# Shaping a nanobody against a DUF2188 protein

The target is a DUF2188 domain-containing protein from an unclassified Dyella, and the binder is a 118-residue nanobody.

Target sequence: MLIIDIPFAPDRGAHWTIAIGRERRRSFASRQDAIQFAADEAERIQRIENRSVVINIEGADGLWRPFRTSLESIT

Starting nanobody: QVQLQESGGGLVQPGGSLRLSCAASGSIFSLAEIGWYRQVPGKERELVATIFKNGFTNFADSARGRFTISRGNAKNTVYLQMNNLKPEDTAVYYCWSVSDGESYRPTWGQGTQVTVSS

All structures here are computer-generated, and binding effects are predicted by evaluating them, not measured. Residues are numbered sequentially along each chain, without an antibody numbering scheme.

In the starting design, CDR2 residues F52, F56 and N58 gather around target F67. F52 also reaches target I35 and I57, F56 reaches A39, and K53 meets Q32. CDR1 residue E33 forms a salt bridge with target R31, and framework L47 lies against target R65. In CDR3, W96, V98 and Y104 share target F8, with further contacts to A60, P10 and W16.

Each candidate mutates the template, meaning the best design so far. Mutations always refer to the nanobody.

## Candidate 1: N58D and S103P

N58 rests on target F67, and S103 grazes target W16. With both mutations applied, binding is presumably reduced. The model cannot place this candidate reliably. A charge beside a hydrophobic ring or a stiffened CDR3 could be responsible.

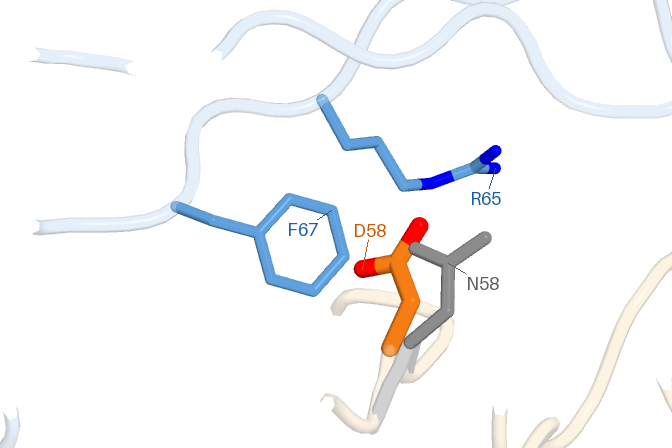
N58D near target R65 and F67, overlaid on the template's pose, with the old side chain gray, the new one orange and target residues blue. In every panel, a dashed line is a polar contact in that particular model; some don't hold up in repeat predictions, and the text doesn't count them.

## Candidate 2: S103K

Here S103, at the edge of target W16, changes alone. The model suggests that lysine leaves affinity lower than before. No dependable pose emerges, and so slight an original contact does not explain the loss.

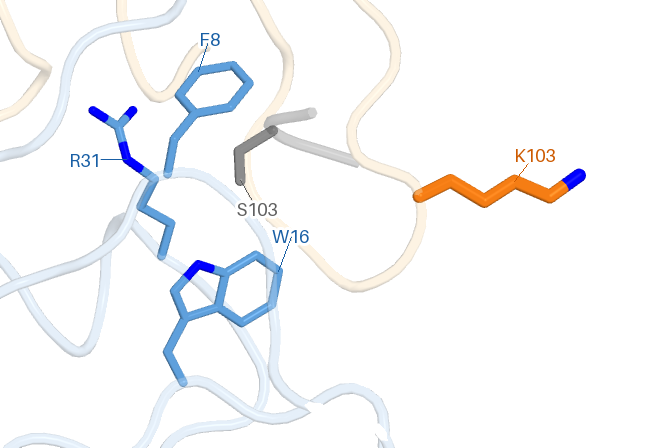
S103K overlaid on the template's pose, with target F8, W16 and R31.

## Candidate 3: E33D and D100S

E33 pairs with target R31, while D100 in CDR3 brushes target S30 and Q32. The predicted change in binding is a decrease, with the placement uncertain. The shorter aspartate may struggle to reach R31, although D100S could matter too.

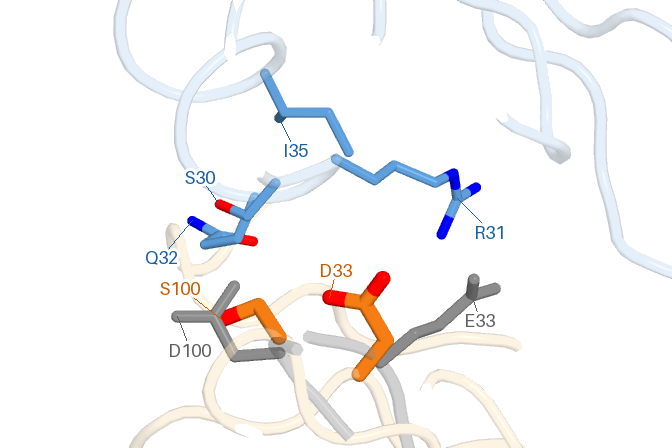
E33D and D100S overlaid on the template's pose, with target S30, R31, Q32 and I35.

## Candidate 4: F52Y and N58Y

F52 sits against target I35, I57 and F67, and N58 against F67. Applied to the template, the pair is predicted to favor binding, and both mutations are carried forward.

Y52 keeps the phenylalanine's partners, while Y58 spans target R65 and F67. Nanobody F56 gains target I35, and W96 loses target F8. A broad ring can lie along both an arginine and a phenylalanine, which may help, but neither mutation is tested alone.

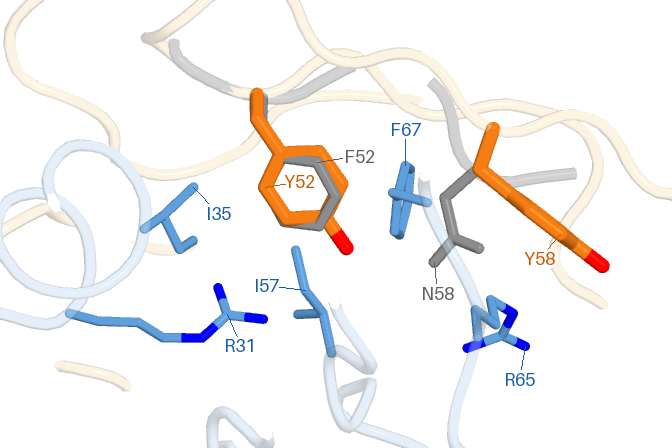
F52Y and N58Y with target R31, I35, I57, R65 and F67.

## Candidate 5: A32G, Y52F and Y58R

A32 in CDR1 skims target R31 and Q32. Y52 covers target I35, I57 and F67, and Y58 covers R65 and F67. The modelled interface is likely far worse than the template's, and its geometry is unreliable. Arginine beside target R65 could be repelled, though three changes share the result.

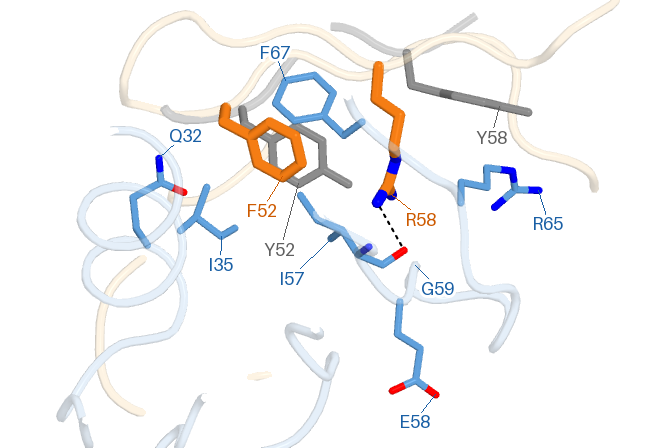
Y58R and Y52F with target Q32, I35, I57, E58, G59, R65 and F67.

## Candidate 6: F56Y, Y58F and G101N

F56 contacts target I35, A39, I55 and F67, and Y58 contacts R65 and F67. G101 in CDR3 lightly touches target W16 and S30. These mutations are expected to strongly disfavor complex formation, and no clear pose results. Adding a hydroxyl in greasy surroundings, removing one at 58, or losing glycine's flexibility might each cost something.

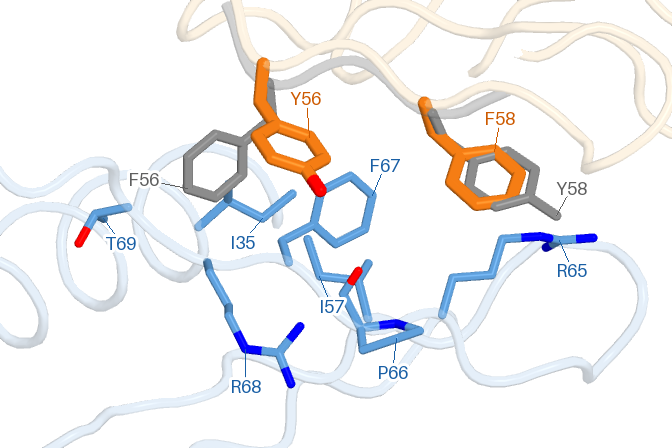
F56Y and Y58F overlaid on the template's pose, with target I35, I57 and R65 through T69.

## Candidate 7: A32D and P106L

A32 lies at the fringe of target R31 and Q32, and P106 in CDR3 at the fringe of target A60. With these mutations applied, binding is presumably weakened. The docking is uncertain, and such faint contacts offer little explanation.

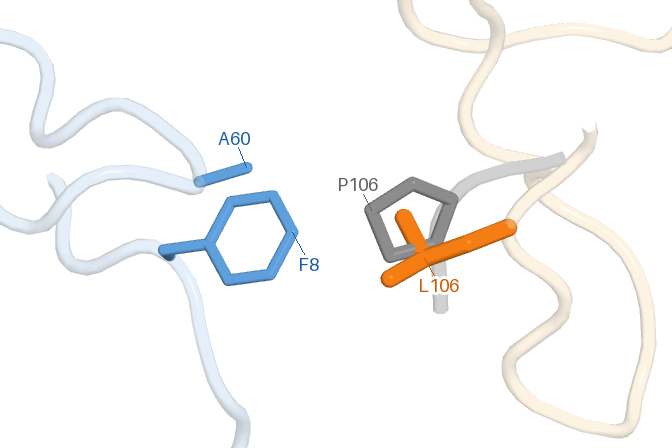
P106L overlaid on the template's pose, with target F8 and A60.

## Candidate 8: F56L

F56 occupies the hydrophobic surface formed by target I35, A39, I55 and F67. The model suggests that leucine leaves affinity higher than before, so this becomes the template.

The pose shifts. L56 contacts target A39, I55, F67 and T69, and nanobody T57 gains a backbone-to-backbone hydrogen bond with target R68. Nanobody T50 now meets target F67, and Y58 adds P66. In exchange, E33 loses its salt bridge to target R31, K53 leaves Q32, and W96 leaves A60. The smaller side chain plausibly lets CDR2 settle against the edge of the target's strand.

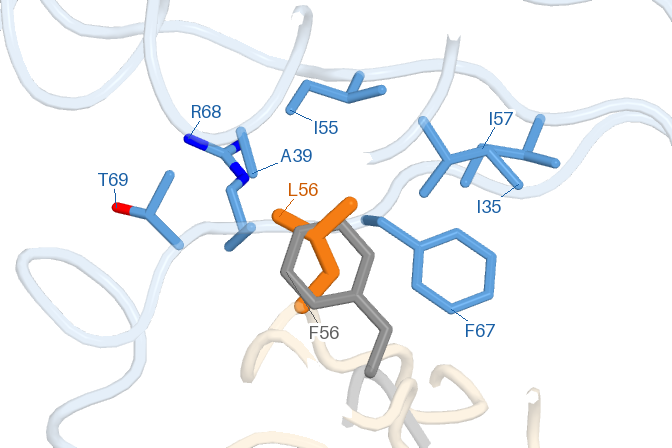
F56L with target I35, A39, I55, I57, F67, R68 and T69.

## Candidate 9: E33R and Y58N

E33 now only grazes target F67, whereas Y58 lies along target R65, P66 and F67. The predicted change is a large decrease in binding, without a trustworthy pose. Asparagine probably cannot cover the tyrosine's surface, and the charge reversal at 33 may contribute.

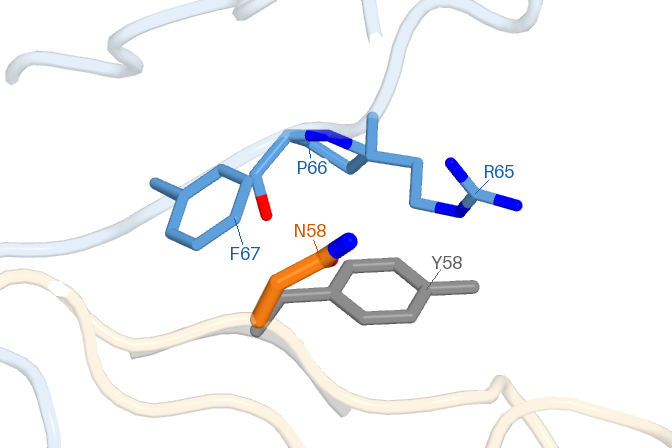
Y58N overlaid on the template's pose, with target R65, P66 and F67.

## Candidate 10: T57M and E102M

T57 hydrogen-bonds to target S73 and, through its backbone, to R68. E102 in CDR3 has no lasting target contact. Applied to the template, the pair is predicted to disfavor binding.

M57 retains the backbone bond and rests on target S70, but the bond to S73 is gone. M102 stays clear of the target. Threonine's hydroxyl and its preference for extended backbones may be what is missed.

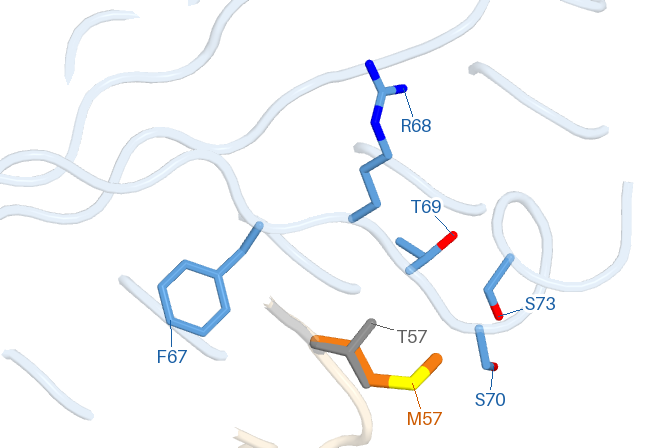
T57M with target F67, R68, T69, S70 and S73.

## Candidate 11: T50S, S99T and S103K

T50 in CDR2 leans on target F67, while S99 and S103 in CDR3 make no persistent contact. The modelled interface is likely better than the template's, and all three mutations are kept.

S50 only brushes F67, and T99 and K103 remain off the target, so the contacts do not explain the gain. S103K alone was unfavorable in candidate 2, a reminder that a mutation's effect may depend on the pose and on its companions.

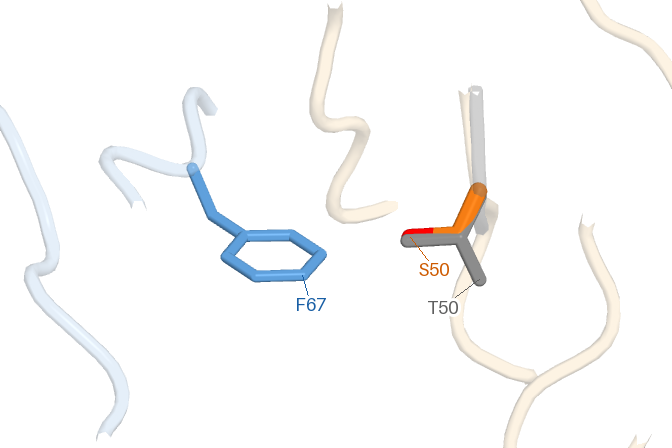
T50S with target F67.

## Candidate 12: Y52P, N54R and Y58I

Y52 covers target I35, I57 and F67, and Y58 covers R65 through F67. N54 in CDR2 skims the target helix at I35, Q36 and A39. The combination is expected to strongly disfavor complex formation, and the model finds no convincing arrangement. Losing both rings probably strips much of the packing around F67.

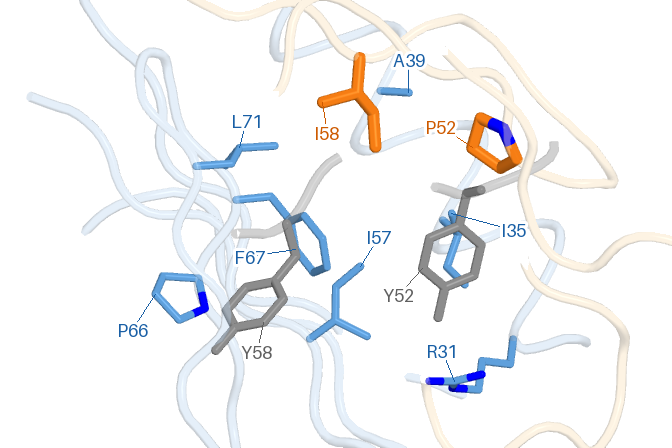
Y52P and Y58I with target R31, I35, A39, I57, P66, F67 and L71.

## Candidate 13: L56F

L56 nestles among target A39, I55, F67 and T69. With phenylalanine restored, binding is presumably much reduced.

The pose shifts again. F56 reaches target I35, A39, I55, I57, F67 and L71, and nanobody W96 regains A60. However, T57 loses its backbone bond to target R68, Y58 loses P66, and Y104 loses A60. Mirroring candidate 8, this suggests that the ring's wider contacts come at the expense of backbone pairing.

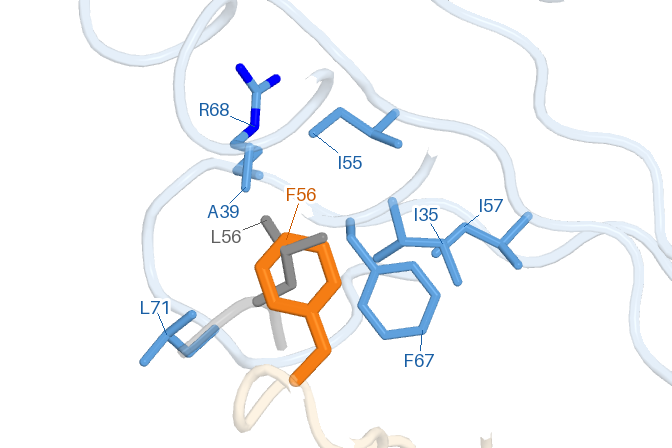
L56F with target I35, A39, I55, I57, F67, R68 and L71.

## Candidate 14: A32L and N54S

A32 now has no regular target contact, and N54 lightly touches target I35, Q36 and A39. The model suggests that affinity stays about where it was, and the template is retained.

L32 reaches target Q32 and I35, S54 meets Q36, and nanobody Y52 gains a hydrogen bond to target R31. These additions along the helix apparently bring no net benefit.

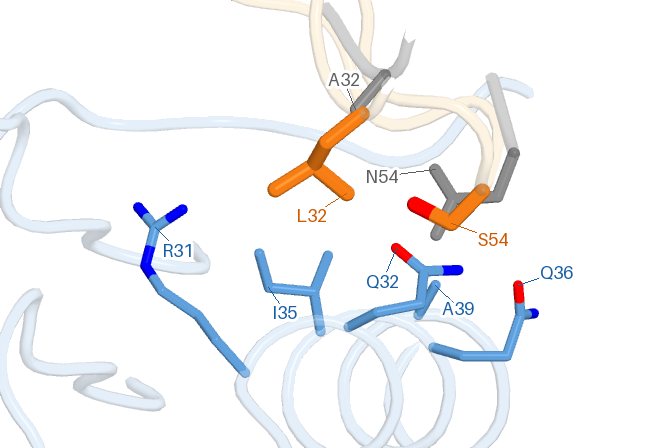
N54S and A32L with target R31, Q32, I35, Q36 and A39.

## Candidate 15: Y58L

Y58, lying across target R65, P66 and F67, changes alone. The predicted change is a large decrease in binding, with no settled pose. Hydrophobicity by itself seems insufficient, as leucine lacks tyrosine's flat face, reach and hydroxyl.

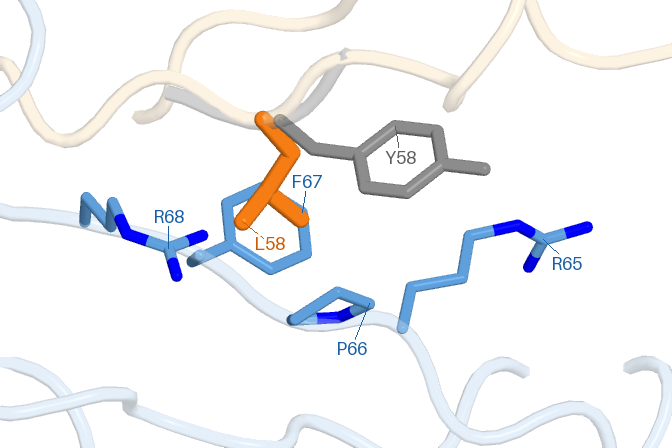
Y58L overlaid on the template's pose, with target R65, P66, F67 and R68.

## Candidate 16: S50A, L56I and Y58F

S50 grazes target F67, L56 contacts A39, I55, F67 and T69, and Y58 spans R65 through F67. Applied to the template, these mutations are predicted to sharply disfavor binding. The placement is doubtful. Isoleucine's branching could fit poorly, or either lost hydroxyl could matter. Y58F also appears in candidate 6, but is not isolated in either.

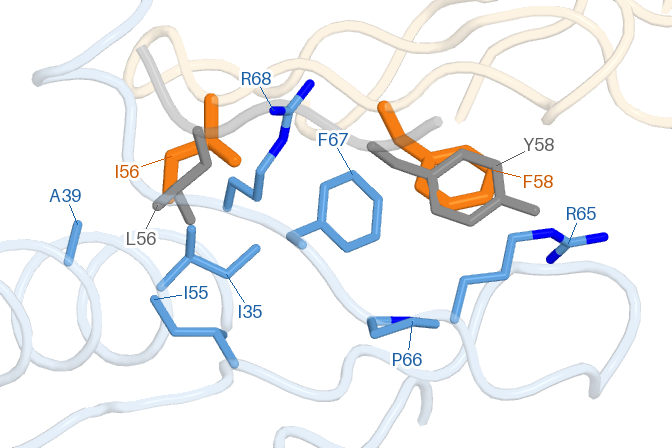
L56I and Y58F with target I35, A39, I55 and R65 through R68.

## Candidate 17: D100E

D100 rests against target Q32. With glutamate, the modelled interface is likely about equal to the template's, so D100 stays. E100 keeps the same partner and charge, and its extra length appears to matter little.

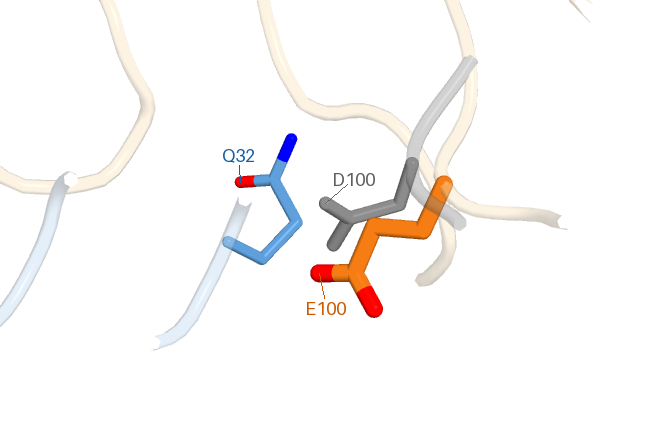
D100E with target Q32.

## Candidate 18: Y58R

Y58 again starts on target R65, P66 and F67. Arginine is expected to strongly disfavor complex formation, and no reliable pose is found. It removes the ring and brings positive charge toward target R65. This single mutation could have been enough to account for candidate 5.

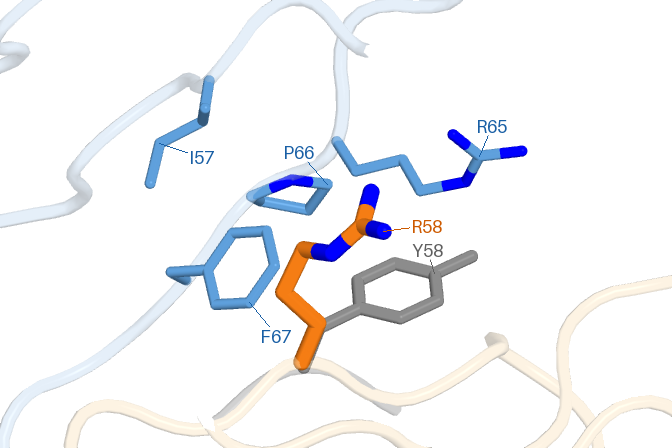
Y58R overlaid on the template's pose, with target I57, R65, P66 and F67.

## Candidate 19: Y52W and L56M

Y52 contacts target I35, I57 and F67, and L56 contacts A39, I55, F67 and T69. With both replaced, binding is presumably much reduced, and the pose is unresolved. A bulkier ring and a longer, more flexible side chain may fit poorly around F67, but their effects cannot be separated.

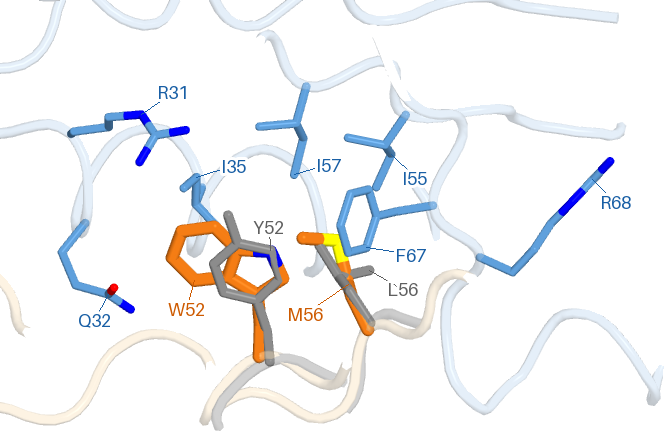
L56M and Y52W with target R31, Q32, I35, I55, I57, F67 and R68.

## The resulting design

The best design is candidate 11, carrying T50S, F52Y, F56L, N58Y, S99T and S103K. It is predicted to bind far better than the start, with moderate confidence in the modelled interface.

Final nanobody: QVQLQESGGGLVQPGGSLRLSCAASGSIFSLAEIGWYRQVPGKERELVASIYKNGLTYFADSARGRFTISRGNAKNTVYLQMNNLKPEDTAVYYCWSVTDGEKYRPTWGQGTQVTVSS

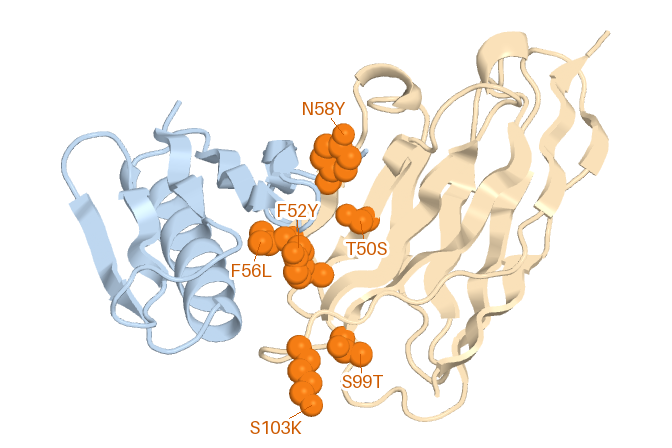
The final complex, with the target pale blue, the nanobody pale orange and side chains that differ from the start as orange spheres.

## What this target wants

The predictions favor a CDR2 that surrounds target F67 and pairs with the backbone of target R68. At nanobody position 56, they prefer leucine to phenylalanine, apparently because it permits that pairing. At 58, they favor tyrosine across target R65, P66 and F67. Tyrosine at 52 covers target I35 and I57, though its advantage over phenylalanine is not isolated. Threonine at 57 offers a hydroxyl alongside the backbone bond.

Around this core, nanobody L47 meets target R65, Y104 meets F8 and A60, and either acidic residue at 100 serves against Q32. Framework R64 sits near target R68, a possible repulsion that remains untested.

The clearest things to avoid are phenylalanine at 56 and leucine or arginine at 58, and every combination replacing Y58 also fares badly. The predictions tolerate losing the salt bridge to target R31 when the pose shifts, and they do not reward the added helix contacts from positions 32 and 54.